Mutations in a nanobody against a phage tail assembly protein

The target was a phage tail assembly protein from Pseudomonadota; the sequence used may be one domain of it. The binder was a nanobody of 118 residues, changed by one or two mutations at a time. Each design was compared with the incumbent, the best design so far. Both the structures and the changes in binding came from a computational model that scored predicted interfaces; nothing was measured. Residues are numbered sequentially along each chain.

Target sequence: MVAKITKPAGADEDKKDLPAWLKPGDGFVDVVLSRALDLSGSKTTVLRVREVTVDDQLTVEEMKGSEARKEISLFANLCEVSPADIAKLPLRDYARLQASLGVFTD

Starting nanobody sequence: QVQLQESGGGLVQAGGSLRLSCAGSGRIPSGSLMAWFRQAPGKEREFVSSIAWGNGATVYRDSVKGRFTIARDNAANAVYLQMNSLKPEDTAVYYCAALVLSEVRTYWGQGTQVTVSS

Predicted structure:
Amino acid sequence: MVAKITKPAGADEDKKDLPAWLKPGDGFVDVVLSRALDLSGSKTTVLRVREVTVDDQLTVEEMKGSEARKEISLFANLCEVSPADIAKLPLRDYARLQASLGVFTD
Amino acid sequence: QVQLQESGGGLVQAGGSLRLSCAGSGRIPSGSLMAWFRQAPGKEREFVSSIAWGNGATVYRDSVKGRFTIARDNAANAVYLQMNSLKPEDTAVYYCAALVLSEVRTYWGQGTQVTVSS
């Protein structure tokens, strides 16, 4: 007979446990890339994502293009890199950027 | 698919208080910013306050700090704006907005009129 296992009180239900590749700071989060990448001629291992504001979203929302292209532009603005730099990220690293927004809103 | 409806506006004397409510229909993702904007006649719509839907972090326009308080109730799918020490310059149509970051899209309510007489 297999008994059901219940979580102990105080088990990891808190979102405050972040992946090792998210490094929060004051008004930003540093995103560690899965490997060094050449972004506009610089070897880059970390992208700093500044805290998103209402104005940041409204600015990119007004652009023409798909939802995906607007999101690329949002990250470009937050990281202070070109949209082309964001667009060439491996999907694994792009997903790390997507997760970083949760640091500011969750 | 988020729909927003503001209520609680009206006419009030300077120094008075009002509490605005914003009721959402449809699920608001945790990665959203909820905000109040206002627009006075002949002026551009301006930011008033925001609250992060997931963690409750707040931002205020400088001119309303200490007088206005934004709050959220995730279970009621609602956002509120408590407005104290109202001034004639606070007269405007107040809009509730849901900024859904994952969609890069803002959902707007229809607005509620706030009029502060001297």

The site on the target combined a helical surface, including Val54, Gln57, Leu58, Glu61, Glu67 and Glu71, with the C-terminal stretch from Gln98 to Asp106 and a loop around Lys7. In the starting model, binder CDR3 lay along the helical surface: Leu99 and Leu101 made nonpolar contacts, and Thr106 hydrogen-bonded to target Gln57 and Glu61. Binder CDR2 paired with target Thr105 through the backbones of Gly54 and Asn55, while Ser30 in CDR1 reached target Asp106.

The first design carried L101N/T106S, both in CDR3, and was predicted to be strongly damaging. In the incumbent, Leu101 packed against target Val52 and Gln57, and Thr106 hydrogen-bonded to Gln57 and Glu61. The model could not place the mutant reliably, so its new contacts are unknown. Exchanging a nonpolar leucine for polar asparagine may have weakened the packing, but the pair does not show which mutation mattered. The incumbent stayed unchanged.

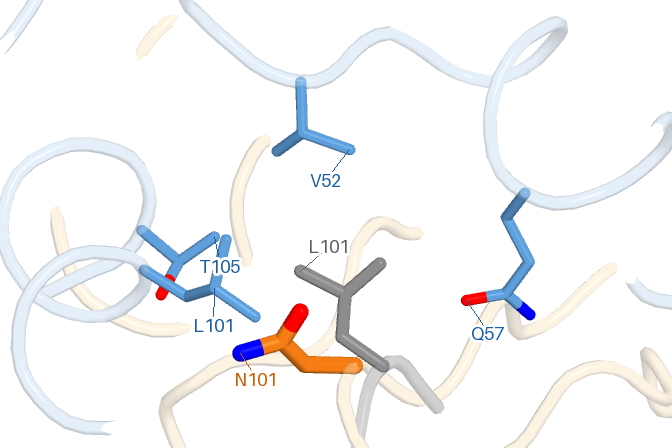
Close-up of L101N laid onto the earlier design's pose, with the old side chain gray, the new one orange and target residues Val52, Gln57, Leu101 and Thr105 blue. In every panel, a dashed line is a polar contact in that particular model; the description keeps to bonds found in a majority of the models.

S102R, also in CDR3, was predicted to be highly advantageous. Ser102 had made only slight contact with target Glu67 and Glu71, whereas Arg102 formed a salt bridge with Glu71. The gain came despite the loss of packing between binder Ala52 and target Thr105. Opposite charges probably suit this acidic patch better than a short, neutral serine. S102R was carried forward as the new incumbent.

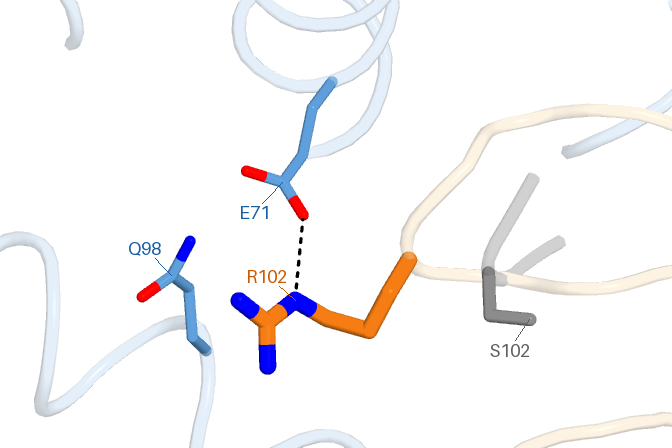
Close-up of S102R with target residues Glu71 and Gln98.

S50M/R105K joined a CDR2 mutation to one in CDR3, and predicted affinity fell sharply. Ser50 had grazed target Val54, and the backbone of Arg105 had hydrogen-bonded to target Gln57. No dependable pose was obtained for the mutant. Because Arg105's listed contact came from its backbone, the contacts do not explain why a new side chain there would matter, and the two effects cannot be separated. The incumbent was kept.

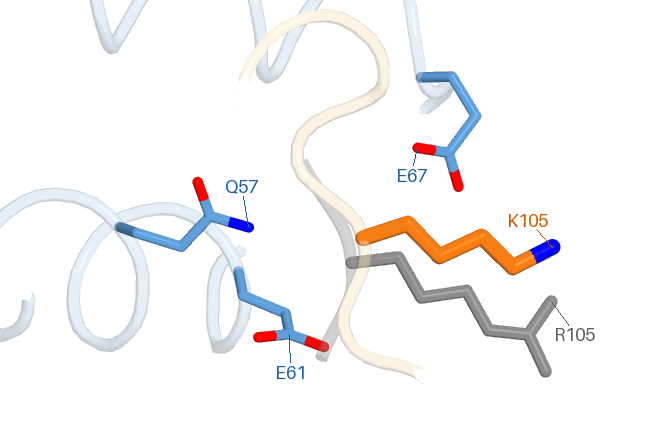
Close-up of R105K with target residues Gln57, Glu61 and Glu67.

A57V/R105Y again paired CDR2 with CDR3, and it greatly underperformed the incumbent in silico. Ala57 had packed against target Lys7, while Arg105 had contributed its backbone hydrogen bond to Gln57. The mutant's placement was too uncertain to compare contacts, and the earlier interface gives no clear reason for so large a drop. Neither mutation can be blamed alone, and neither was retained.

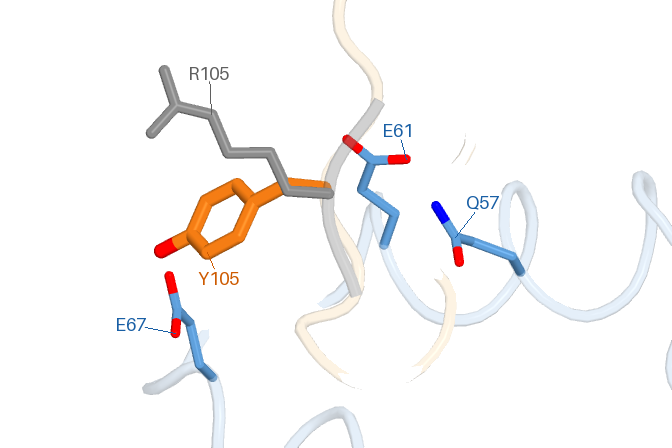
Close-up of R105Y laid onto the earlier design's pose, with target residues Gln57, Glu61 and Glu67.

With A57T/V100F, in CDR2 and CDR3, predicted affinity was essentially unchanged: the pair was tolerated but did not displace the incumbent. Thr57 gave up the packing against target Lys7 for a faint contact with Phe104. Residue 100 touched Gln57 only lightly, as valine or as phenylalanine, and binder Val104 lost its contact with target Val60. Both mutations probably sat where the interface was loose enough to absorb a modest change in size.

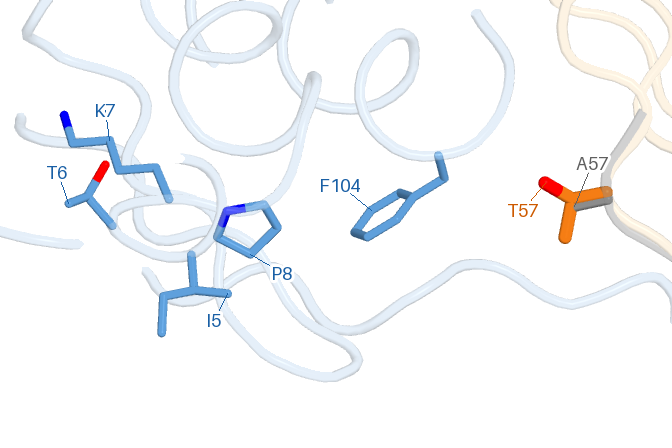
Close-up of A57T with target residues Ile5, Thr6, Lys7, Pro8 and Phe104.

L101A tested CDR3 position 101 by itself and was predicted to be strongly damaging. Leu101 had packed on target Val52 and Gln57; the alanine variant had no trustworthy pose from which to read replacement contacts. Since alanine is also nonpolar, the likelier loss was side-chain bulk. Leucine remained in the incumbent.

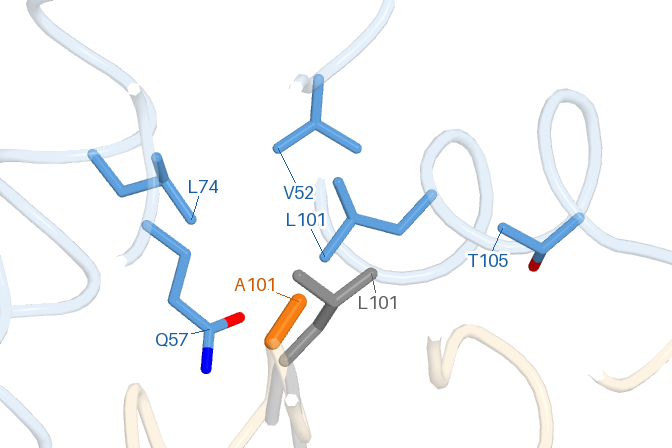
Close-up of L101A with target residues Val52, Gln57, Leu74, Leu101 and Thr105.

E103R reversed a charge in CDR3, and it underperformed the incumbent by a plain margin. Glu103 had sat near target Glu67, a pairing of like charges; Arg103 instead formed a salt bridge with Glu67, and binder Ala52 regained its packing on target Thr105. These contacts look better, so they do not explain the predicted loss. Glu103 was retained.

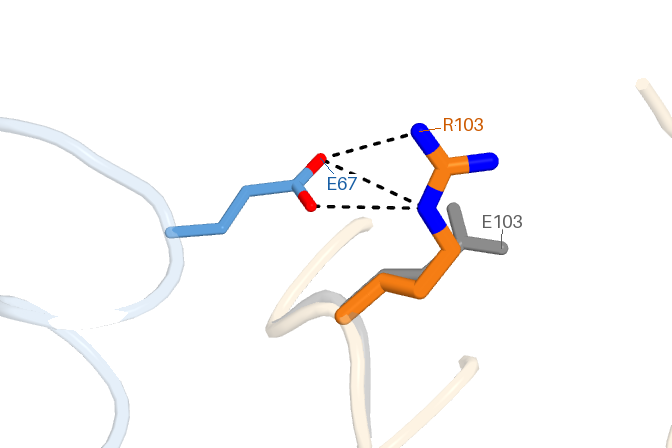
Close-up of E103R with target residue Glu67.

G31H/A57S, in CDR1 and CDR2, was predicted to be advantageous by a plain margin. Gly31 had only brushed target Thr105 and Asp106. His31 packed on Leu101 and Gly102, and its side chain hydrogen-bonded to the backbone of Gly102 and to Asp106. Ser57 kept the contact with Lys7. Binder Ala52 again packed on target Thr105, although Ser30 lost its hydrogen bond to Asp106. Histidine's larger, polar ring plausibly helped where glycine had no side chain, but the pair leaves the credit unsettled. Both mutations entered the incumbent.

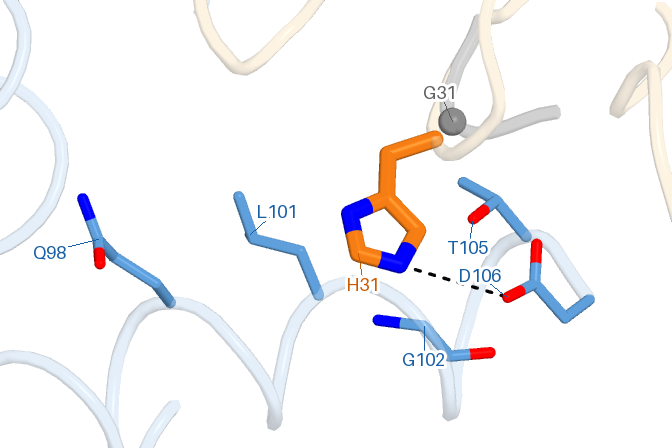
Close-up of G31H with target residues Gln98, Leu101, Gly102, Thr105 and Asp106.

S32G/V100A trimmed one side chain in CDR1 and another in CDR3, and the combination was expected to hurt binding severely. Both residues made only light contact before and after, position 32 with target Thr105 and position 100 with Gln57. The larger changes were nearby: His31 lost its hydrogen bond to the backbone of Gly102, and Leu99 lost its packing on Leu58. Binder Arg102 gained a contact with target Leu101, while Glu103 moved out of range of Glu67. Disturbance of His31 may have contributed, though neither mutation was isolated. The incumbent stood.

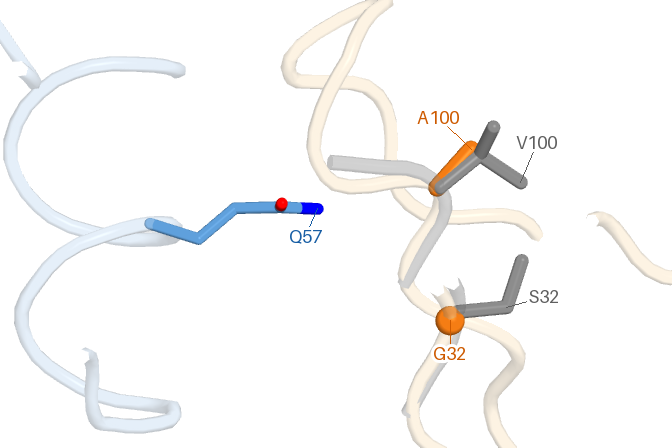
Close-up of S32G/V100A with target residue Gln57.

G54P/G56R altered two CDR2 glycines, and predicted affinity fell by a large margin. Gly54 had paired backbone to backbone with target Thr105; Pro54 lost that hydrogen bond and packed on Asp106 instead. Gly56 had lightly touched Thr6 and Pro8, but Arg56 found no lasting partner on the target. Packing between binder Ala52 and target Thr105 also disappeared. The lost backbone pairing probably contributed, although the share due to each mutation is unknown. Both glycines were kept.

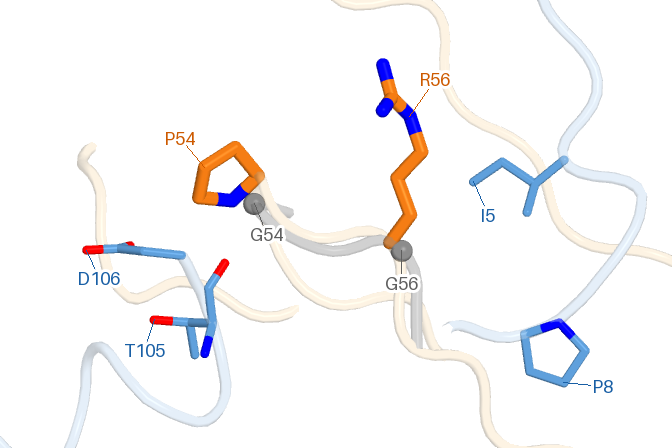
Close-up of G54P/G56R with target residues Ile5, Pro8, Thr105 and Asp106.

S32D placed an acid in CDR1, and the model judged it strongly damaging. The faint contact of Ser32 with target Thr105 was lost, and Asp32 made no steady contact of its own. Neighbouring His31 gained a backbone hydrogen bond to Thr105 but lost its packing on Leu101 and Gly102 and its side-chain hydrogen bond to the backbone of Gly102. Serine therefore seems to matter mainly through its support of His31. It stayed in place.

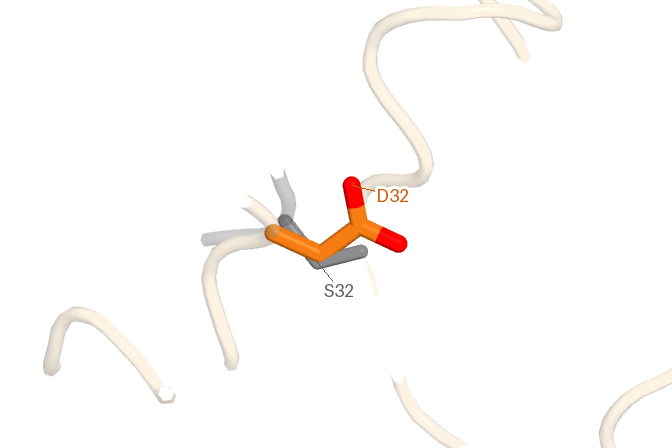
Close-up of S32D, with no target residue close enough to be drawn.

L101H/R105Y changed two CDR3 positions and was predicted to be severely damaging. Leu101 had packed on target Val52 and Gln57, and the backbone of Arg105 had bonded to Gln57; the mutant's own contacts could not be assigned with confidence. Histidine has some bulk but is more polar than leucine, which may suit this nonpolar contact poorly. The contribution of R105Y remains open, and the incumbent was unchanged.

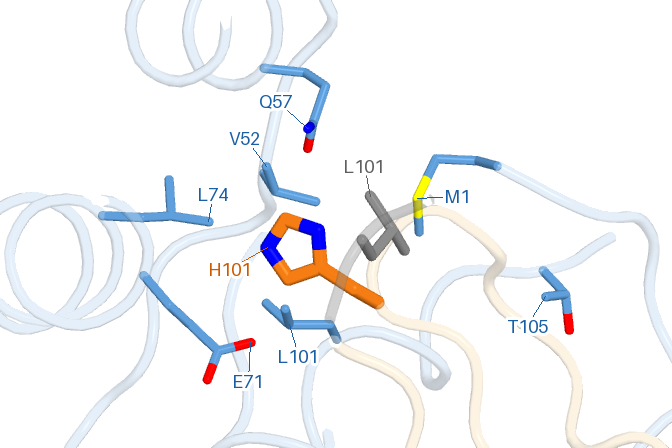
Close-up of L101H with target residues Met1, Val52, Gln57, Glu71, Leu74, Leu101 and Thr105.

L99R, a single mutation in CDR3, greatly underperformed in silico. Leu99 had packed on target Val54, Gln57 and Leu58, and no reliable arrangement emerged for Arg99. A charged side chain is probably a poor replacement against the nonpolar Val54 and Leu58. Leucine was kept.

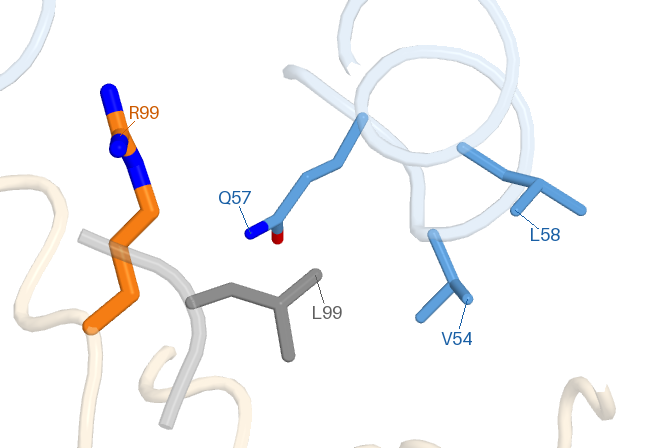
Close-up of L99R with target residues Val54, Gln57 and Leu58.

A52G/L99V shortened side chains in CDR2 and CDR3, and it outperformed the incumbent by a plain margin. Gly52 retained only slight contact with target Thr105, where Ala52 had packed. Val99 still packed on Val54 and Gln57 but no longer on Leu58. Elsewhere, binder Arg102 lost its packing on Gln98, Val104 its contact with Val60, and Glu103 its proximity to Glu67. With fewer contacts overall, the interface does not explain the predicted gain, which cannot be assigned to either mutation. Both were carried forward.

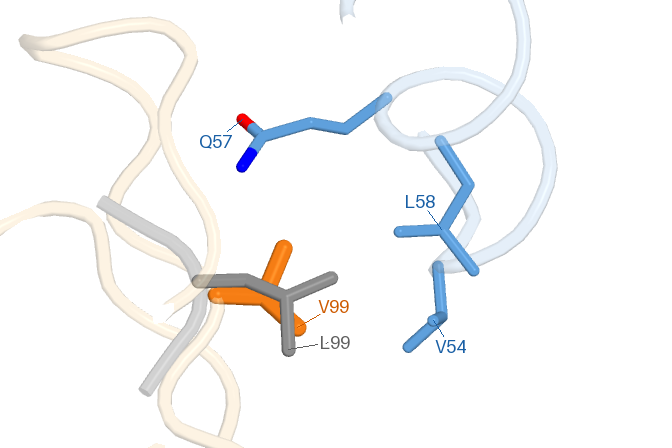
Close-up of L99V with target residues Val54, Gln57 and Leu58.

G54N returned to the CDR2 glycine and was predicted to be damaging, by a plain rather than a large margin. Asn54 kept the backbone pairing with target Thr105 and added a hydrogen bond and packing to Asp106. The added contacts did not bring a predicted benefit. One possible reason is that glycine allows backbone shapes that other residues adopt less easily. Gly54 was retained.

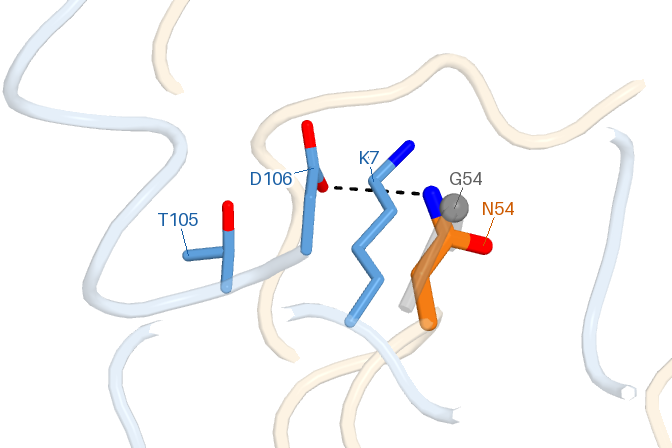
Close-up of G54N with target residues Lys7, Thr105 and Asp106.

N55L/V104S altered CDR2 and CDR3 together, and predicted affinity dropped by a large margin. The side chain of Asn55 had hydrogen-bonded to the backbone of target Phe104, its backbone had paired with Thr105, and it had packed on Thr105 and Asp106. Val104 had packed on Lys70 and Glu71. The mutant gave no usable pose. Leucine's side chain cannot hydrogen-bond as asparagine's can, which may explain part of the loss, but the pair was not separated. The incumbent again remained.

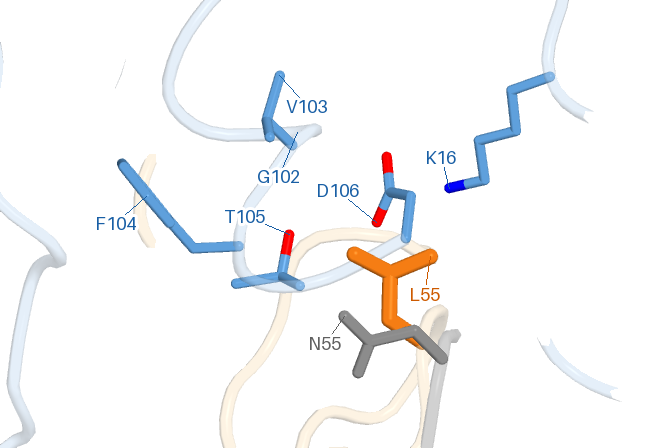
Close-up of N55L laid onto the earlier design's pose, with target residues Lys16, Gly102, Val103, Phe104, Thr105 and Asp106.

The overall best was therefore the design that introduced A52G/L99V. It combined G31H, A52G, A57S, L99V and S102R, and was predicted to be far better than the starting nanobody, with a confidently modelled interface.

Final nanobody sequence: QVQLQESGGGLVQAGGSLRLSCAGSGRIPSHSLMAWFRQAPGKEREFVSSIGWGNGSTVYRDSVKGRFTIARDNAANAVYLQMNSLKPEDTAVYYCAAVVLREVRTYWGQGTQVTVSS

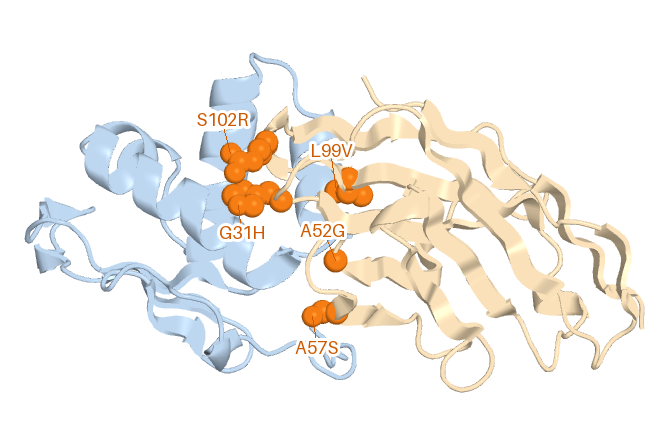
The whole final complex, with the target pale blue, the binder pale orange and the side chains that differ from the start shown as orange spheres.

Taken together, the predictions favor a binder that sets nonpolar CDR3 side chains against the target's Val52, Val54 and Gln57. Position 101 should stay leucine: alanine failed alone, and asparagine and histidine failed in pairs. Position 99 should be nonpolar; valine was accepted alongside A52G, whereas arginine alone was strongly damaging. Arginine is favored at 102, where it met Glu71 when introduced, but positive charge was not helpful everywhere, since E103R was predicted to hurt despite its salt bridge.

Near the target's C-terminal end, histidine at 31 is favored, with the caveat that it arrived with A57S. Serine at 32 should be left alone, as aspartate there was strongly damaging, and glycine also failed when paired with V100A. Gly54 is best preserved, since asparagine hurt alone and proline failed alongside G56R. At position 57, serine and threonine were accepted in pairs, while valine appeared only in a failed one. Asn55, Val104, Arg105 and Thr106 are prudent to keep for their modelled contacts, but they were changed only in combinations, so their individual importance remains uncertain.